User: The target is the bacterial potassium binding protein Kbp.

Target sequence: MSNEEGIAGGAGMEGAAGGAGKTERTYVVQSGDTLSKIAKQYYGDANKYMDIFNANKDKLSDPDKIQVGQELIIP

Starting antibody Fv, numbered sequentially along each chain: VH: EVQLVQSGAEVKKPGSSVKVSCKASGYTFTNSFIHWVRQAPGQGLEWIGYILTEDGDAKYAQKFQGRVTLTSDKSTSTAYMELSSLRSEDTAVYYCARQSMRIPGLYVWGQGTTVTVSS VL: DIQMTQSPSSLSASVGDRVTITCRASEHVRNYLSWYQQKPGKVPKLLIYNADTLQEGVPSRFSGSGSGTDFTLTISSLQPEDVATYYCQHLFRSPQTFGQGTRLEIK

Modelled complex:
């Protein structure tokens, strides 16, 4: 194992805290968002945008083109 | 057409610092990752870090943490790498290279900047 | 950190040969892998991204395959201009490390 785990829980999301235990989380796109900013928020690594893009290919054909109000799966 | 043009060669003394610039031309500076990669003479490619140009967030290889600072200036479409406390083993060609979200690979490379660290 | 190990470190082959270079990641990197060619005295050039997607302008004799930890770059029919050192790189997480390189020569 290399040094500290490189996958960050960027935003410190405690999604299941308080009870539901859901494994799938979502995010509604806000004005000014990009997939790389969202990835930084959730993973601490902007390059993890590829995981978000690949999880939402039913809605997204272009990782540069997301729309305010879209609900994205955050894997 | 995106191009990356880097500043000229530098000769430096041990213990000093160097700042290399990387100017992008074209309309695609924002929403990109500018990576910095070095290559010592006769050696392979070594990843230094990247900067996300839209907000200035940077990541560094542990080896360079504390000695390297990556910055960018949207108004001039220029990224910078500053490496401090130079040693002879920092002698290398330093490249900037662009990754976009559509192309997750370093698909545009600067011409390289030779940094020579010697007494 | 994820280590990228290329095999072989160097090889010689004849024009027309099928050449295979492999890259192994120490951890699963999905398909987030790129391949580069660096000809002597030149800057590196992207060949393949996403493990198997050919970059615009790269000859079709180049191809990539693999996912997870084991990846392959193939040149279907080696040409004289393919003399270069080839590098893999993962883009799965920071640091986005390179393999040590594979030097390809013509016999």
């Amino acid at each position: 194992m290399s040094n500290e785990e490189g996958i960050a829980g960027g935003a410190g999301m405690e999604g299941a805290a308080g009870g539901a235990g859901k494994t799938e989380r979502t995010y509604v796109v806000q004005s000014g968002d990009t997939l790389s900013k969202i990835a930084k928020q959730y993973y601490g690594d902007a390059n993890k945008y590829m995981d978000i893009f690949n999880a939402n290919k039913d809605k997204l054909s272009d990782p540069d083109k997301i729309q305010v109000g879209q609900e994205l799966i955050i894997p | 057409e995106v191009q990356l043009v880097q500043s000229g060669a530098e000769v430096k003394k041990p213990g000093s610092s160097v700042k290399v610039s990387c100017k992008a031309s074209g309309y695609t500076f924002t929403n990109s990752f500018i990576h910095w990669v070095r290559q010592a003479p006769g050696q392979g490619l070594e990843w230094i870090g990247y900067i996300l140009t839209e907000d200035g967030d940077a990541k560094y290889a542990q080896k360079f943490q504390g000695r390297v600072t990556l910055t960018s200036d949207k108004s001039t479409s220029t990224a910078y790498m500053e490496l401090s406390s130079l040693r002879s083993e920092d002698t290398a060609v330093y490249y900037c290279a662009r990754q976009s979200m559509r192309i997750p690979g370093l698909y545009v490379w600067g011409q390289g900047t030779t940094v020579t660290v010697s007494s | 950190d994820i280590q990228m190990t290329q095999s072989p470190s160097s090889l010689s082959a004849s024009v027309g040969d099928r050449v295979t270079i492999t890259c192994r990641a120490s951890e699963h990197v999905r398909n987030y892998l790129s391949w580069y060619q660096q000809k002597p005295g030149k800057v590196p050039k992207l060949l393949i991204y996403n493990a198997d997607t050919l970059q615009e302008g790269v000859p079709s004799r180049f191809s990539g395959s693999g996912s997870g930890t084991d990846f392959t770059l193939t040149i279907s029919s080696l040409q004289p201009e393919d003399v270069a050192t080839y590098y893999c790189q993962h883009l799965f997480r920071s640091p986005q490390t390179f393999g040590q390189g594979t030097r390809l020569e013509i016999k």

Model: All structures and binding effects here are inferred by computation rather than measured.

User: In the first round, are VH E54K and VL F92N an improvement or a regression?

Model: Neither; they are predicted to perform on par with the start, which remains the baseline. VH E54 hydrogen-bonds to target T34 and S36, whereas lysine only rests against T34, and VH D55 loses its salt bridge to target K40. VL N92 adds a backbone hydrogen bond to target K48, which may offset those losses.

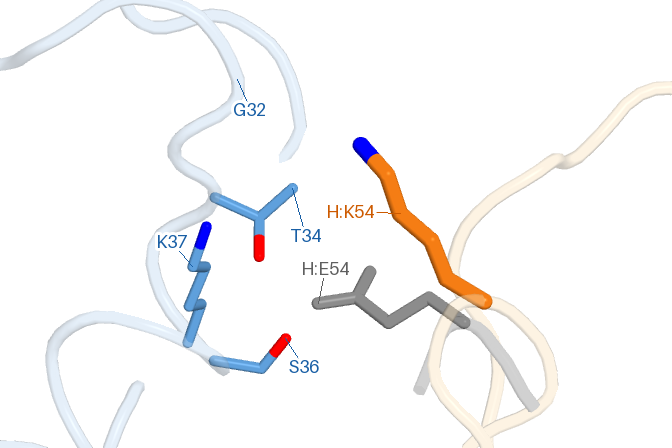
VH E54K near target T34, S36 and K37, with the old side chain gray, the new one orange and target residues blue. Dashes in these pictures mark polar contacts in a single prediction; only those that persist from model to model count as bonds in the text.

User: How do VH F33Y, VH D57T and VL L91D alter recognition?

Model: Predicted recognition worsens sharply, and the baseline stays. VH F33 lies against target A46, N47 and Y49, VH D57 against K40, and VL L91 grazes N47 and M50. The variant has no reliable pose, so its contacts are unknown, but burying a new hydroxyl or charge could be costly.

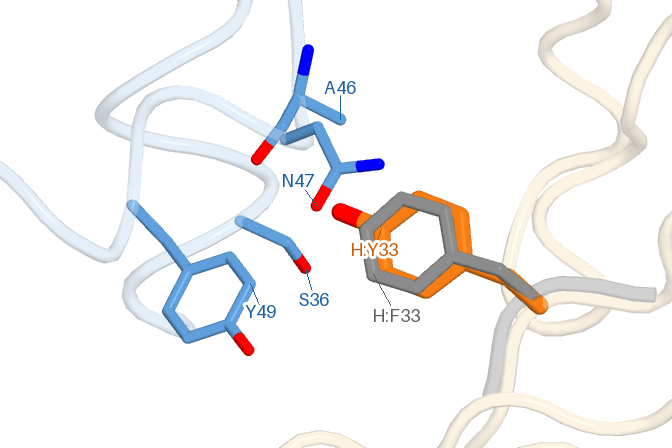
VH F33Y laid onto the baseline pose, beside target S36, A46, N47 and Y49.

User: What happens to binding with VH M101S and P104W?

Model: Modelled binding falls steeply, with no dependable pose, so both are dropped. In CDR-H3, M101 nestles against target Y49, P63 and D64, and P104 against M50. Serine offers much less packing surface, and replacing proline with bulky tryptophan may reshape the loop.

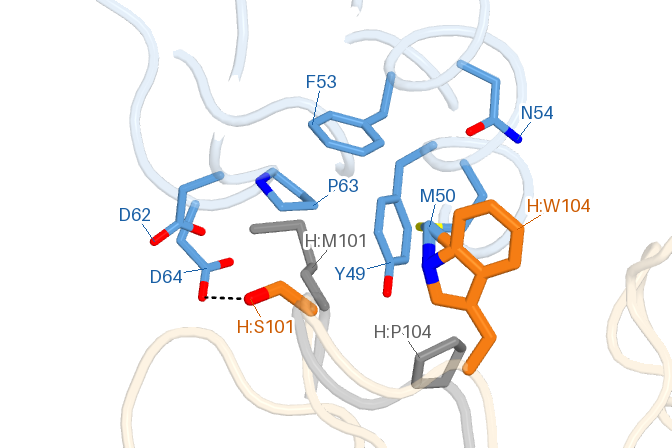
VH M101S and P104W near target Y49, M50, P63 and D64.

User: Should I expect VH F33W, VH K59N and VL Y32S to boost binding?

Model: No, expect about the same, so the baseline holds. VH W33 keeps contact with target A46 and Y49, reaches S36 and hydrogen-bonds to N47. VH N59 loses lysine's hydrogen bond to the target G44 backbone, and VL S32 gives up tyrosine's contacts with M50, D51 and N54. The pose shifts, and VH M101 picks up target L35 and S36, perhaps compensating.

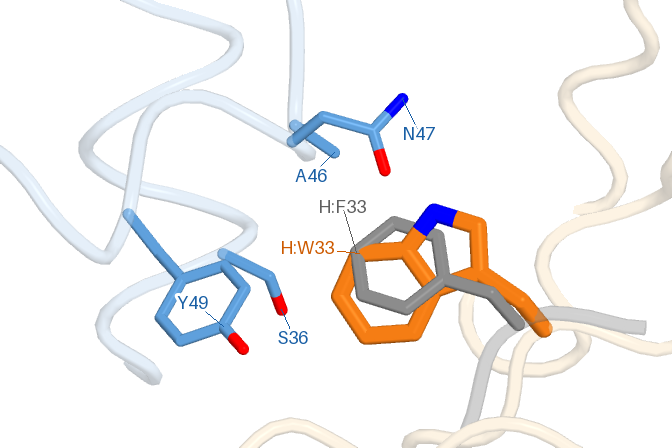
VH F33W beside target S36, A46, N47 and Y49.

User: With VL R30K and F92G, does the antibody bind less or more avidly?

Model: More avidly, by prediction, and this becomes the baseline. VL K30 preserves arginine's salt bridge to target D51. VL F92 only brushed target K48, so removing its ring costs little contact and may let the interface settle. Elsewhere, VH E54 gains a salt bridge to target K37, and VH M101 reaches S36.

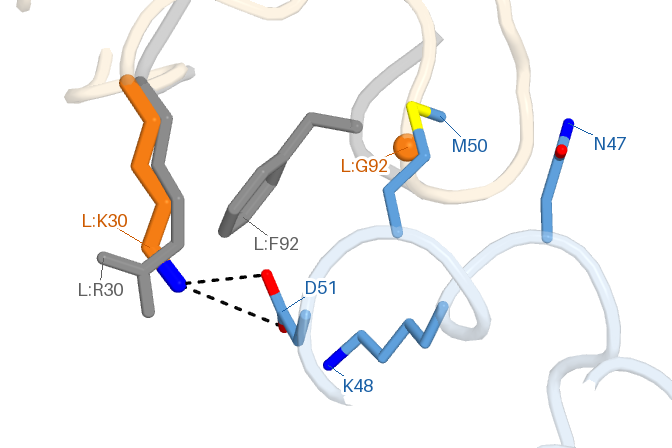
VL R30K and F92G near target N47, K48, M50 and D51.

User: Does a variant with VH F33S, Y50T and P104L gain or lose affinity?

Model: It loses a great deal of predicted affinity and is set aside. VH F33 and Y50 both press on target N47, with Y50 also hydrogen-bonding to D45, while VH P104 meets M50. No credible pose emerges, plausibly because two small polar residues cannot fill the space of two rings.

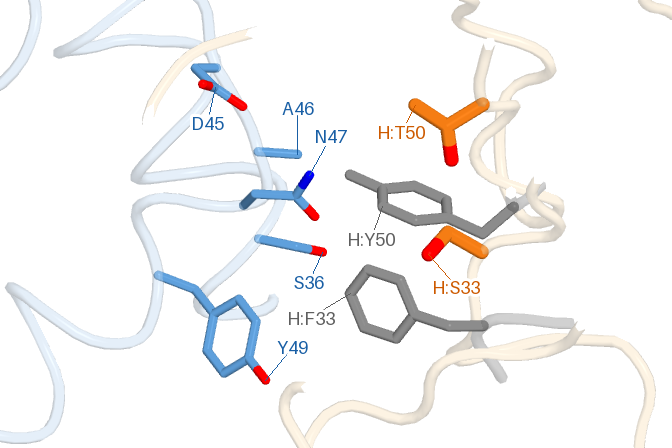
VH F33S and Y50T near target D45, A46, N47 and Y49.

User: Are VH L52F, VH R102Y and VL G92R an improvement or a regression?

Model: A large predicted regression, leaving the baseline unchanged. VH F52 packs more fully than leucine on target S36 and A46, but VH Y102 forfeits arginine's salt bridges to D62 and D64. VL R92 pairs with target D51 while approaching the similarly charged K48. The lost bridges are a likely cause, though no mutation is isolated.

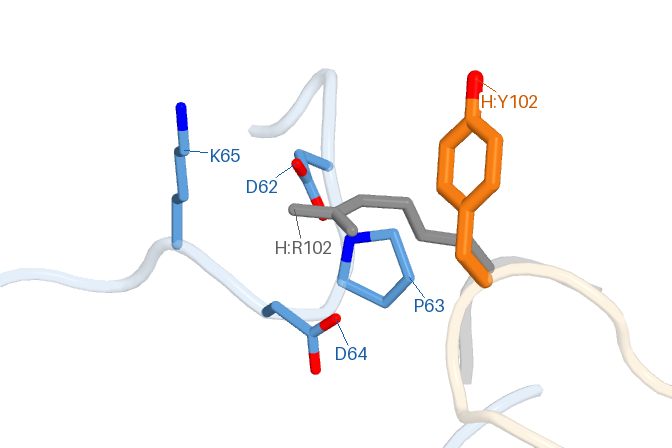
VH R102Y beside target D62, P63, D64 and K65.

User: How do VH A58T and Q99M affect recognition?

Model: Recognition improves in the model, and both are carried forward. Neither residue at VH 58 steadily touches the target. VH M99 trades glutamine's hydrogen bond to target N47 for light contact with N47 and Y49. Meanwhile VL L91 gains a backbone hydrogen bond to N47, and VH K59 settles against target D45, so the benefit may be indirect.

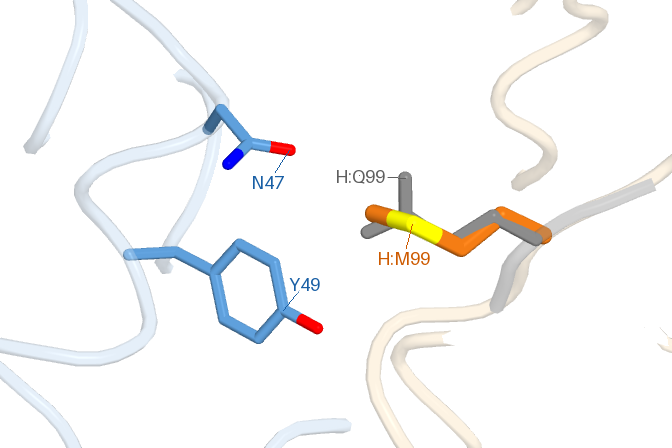
VH Q99M near target N47 and Y49.

User: If VH S32D and L52V go in next, what happens to binding?

Model: Computed binding increases, making this the baseline. VH 32 has no stable target contact before or after, and V52 skims target S36 and A46 as leucine did. VH E54 even loses its hydrogen bonds to target T34 and S36. The contacts do not explain this gain.

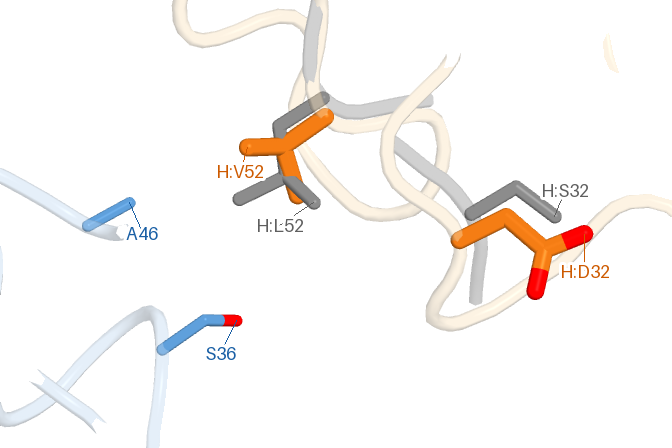
VH L52V and S32D, with target S36 and A46.

User: Should I expect a boost from VH F33S, VH P104L and VL Y32R?

Model: No, expect a steep decline; the baseline stands. The mutations remove the VH F33 ring from target Y49 and its neighbours, VH P104 from M50, and the VL Y32 ring that hydrogen-bonds to D51 and N54. No trustworthy pose results. F33S and P104L also appeared in round six, which casts suspicion on them without separating their effects.

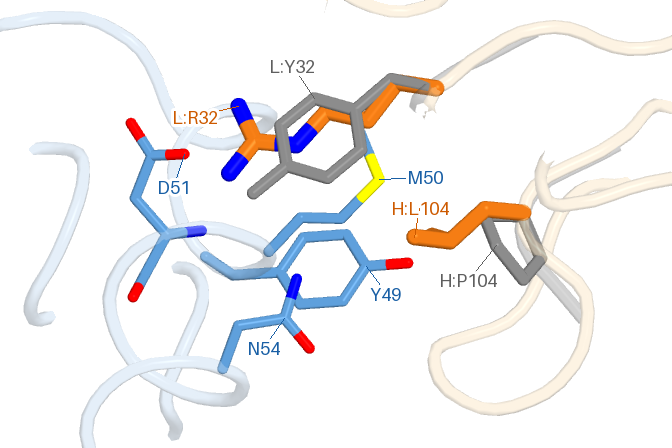
VL Y32R and VH P104L laid onto the baseline pose, near target Y49, M50, D51 and N54.

User: Is binding less or more avid with VH F33L and VL Q96R?

Model: Far less avid, according to the prediction, so neither is kept. VH L33 touches only target N47, giving up S36, A46 and Y49. VL Q96 merely grazed N47, while arginine packs there and forms a salt bridge with target D45, but VL L91 loses its bond to N47. The new bridge apparently cannot make up for these losses.

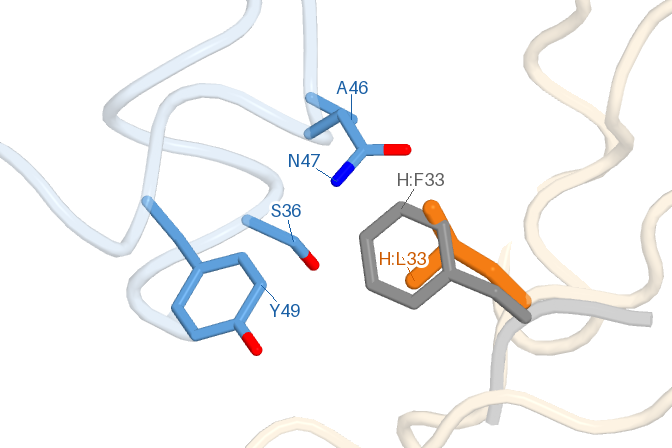
VH F33L beside target S36, A46, N47 and Y49.

User: Do VH M99F and VL S94M gain or lose affinity?

Model: They lose predicted affinity and are not retained. VH F99 sits more firmly on target Y49, and VL 94 goes from skimming D45 to packing on N47. However, VH R102 stops packing against target D62 and P63, suggesting that extra bulk at the centre disturbs the neighbouring fit.

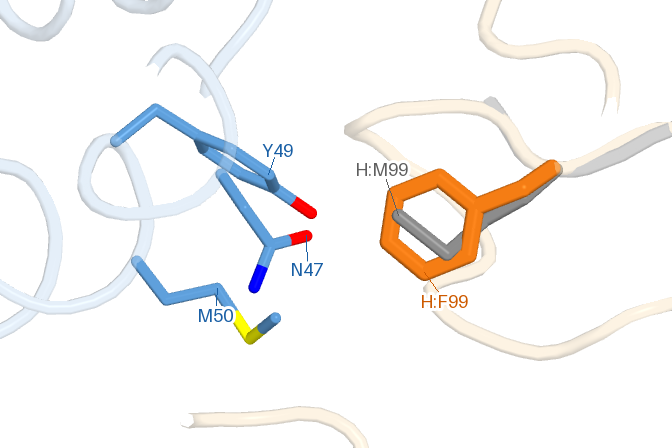
VH M99F near target N47, Y49 and M50, with the old binder laid onto the new pose.

User: Would VH N31Y, R102K and P104Y be an improvement or a regression?

Model: A predicted regression, so the baseline remains. VH 31 switches from target T34 to K37, and VH Y104 adds hydrogen bonds to N47 and packing on N47 and Y49. VH K102 touches only target D62 and loses both salt bridges, while VH E54 loses its bridge to K37. Lysine keeps the charge, but perhaps lacks the reach and broad bonding group of arginine.

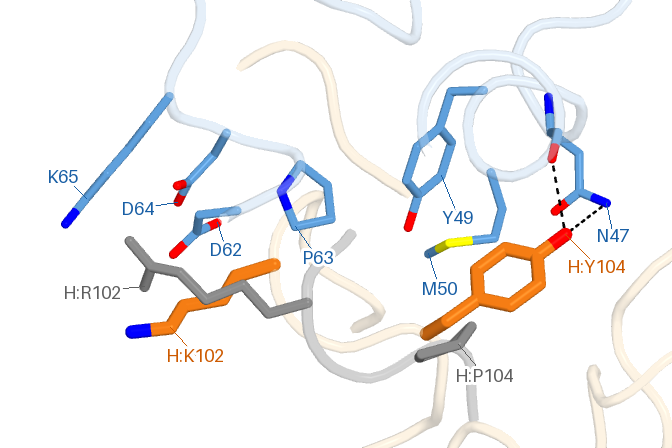
VH R102K and P104Y near target N47, Y49, M50, D62 and D64.

User: How do VH E54K, VL L91A and VL G92D change recognition?

Model: Modelled recognition improves, and this is the new baseline. VH K54 exchanges the salt bridge with target K37 for contact with T34. VL A91 keeps its backbone hydrogen bond to target N47, and VL D92 adds one to K48, despite lying near the acidic D51. VH Y50 gains a bond to the target A46 backbone, and VH T58 bonds to K40 as VH D57 loses its bridge there. A closer backbone fit may be responsible; E54K brought no gain in its first-round pairing.

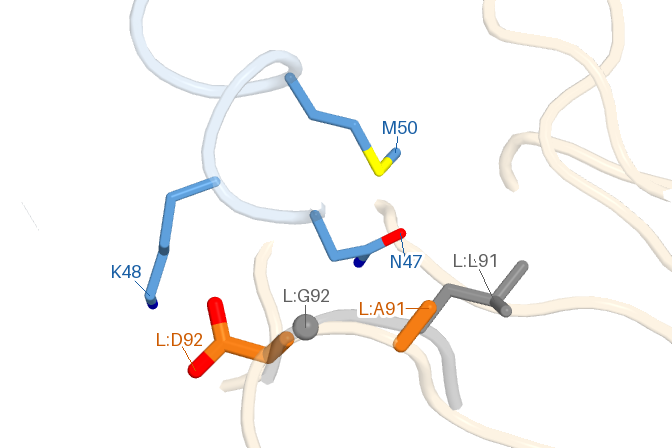
VL L91A and G92D near target N47, K48 and M50.

User: What happens to binding with VH V52Y, VL A91Q and VL Q96T?

Model: Predicted binding decreases, and the baseline is kept. VH Y52 hydrogen-bonds to target T34 and packs on S36, while VL 91 and 96 contact N47 much as before. But VH N31 loses its bond to target S36, VH Y50 its packing on A46, and VH T58 its bond to K40. The larger side chains may nudge these neighbours away.

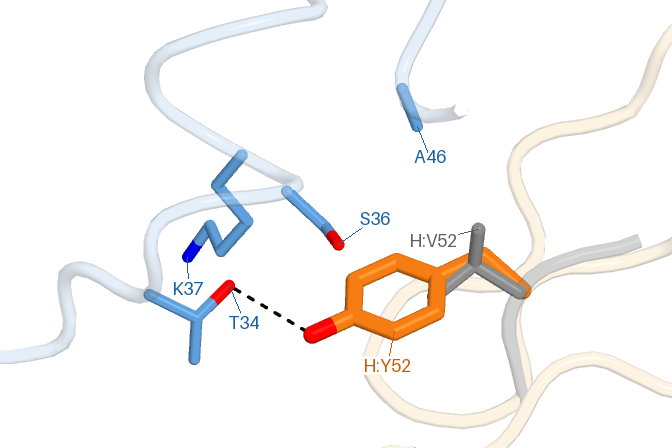
VH V52Y beside target T34, S36, K37 and A46.

User: Which design is best overall?

Model: The round fourteen design, predicted to bind far better than the start and with a confidently modelled interface. It carries VH S32D, L52V, E54K, A58T and Q99M, and VL R30K, L91A and F92D.

Final sequence: VH: EVQLVQSGAEVKKPGSSVKVSCKASGYTFTNDFIHWVRQAPGQGLEWIGYIVTKDGDTKYAQKFQGRVTLTSDKSTSTAYMELSSLRSEDTAVYYCARMSMRIPGLYVWGQGTTVTVSS VL: DIQMTQSPSSLSASVGDRVTITCRASEHVKNYLSWYQQKPGKVPKLLIYNADTLQEGVPSRFSGSGSGTDFTLTISSLQPEDVATYYCQHADRSPQTFGQGTRLEIK

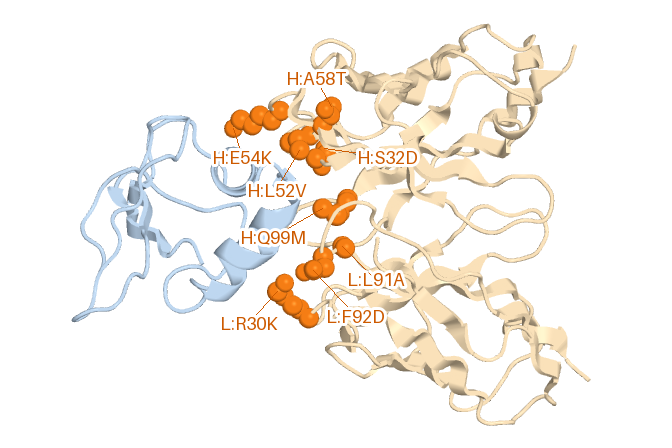
The final complex, with the target pale blue, the binder pale orange and side chains that differ from the start as orange spheres.

User: What does this target want from a binder?

Model: The predictions favor aromatic cover over target A46, N47 and Y49, supplied by VH F33 and Y50; tryptophan at VH 33 also appears tolerated. In CDR-H3, they favor methionines at 99 and 101 against target Y49, arginine at 102 bridging D62 and D64, and proline at 104 against M50. VL K30 and Y32 engage target D51, although Y32 could be lost in a shifted pose. Compact residues at VL 91 and 92 suit backbone bonding to target N47 and K48.

The predictions argue against shrinking VH F33, replacing VH R102 or P104, and putting large rings at VH 52 or 99. Because the mutations always came in groups, these preferences are inferences, and a new local contact often accompanies a poorer predicted fit overall.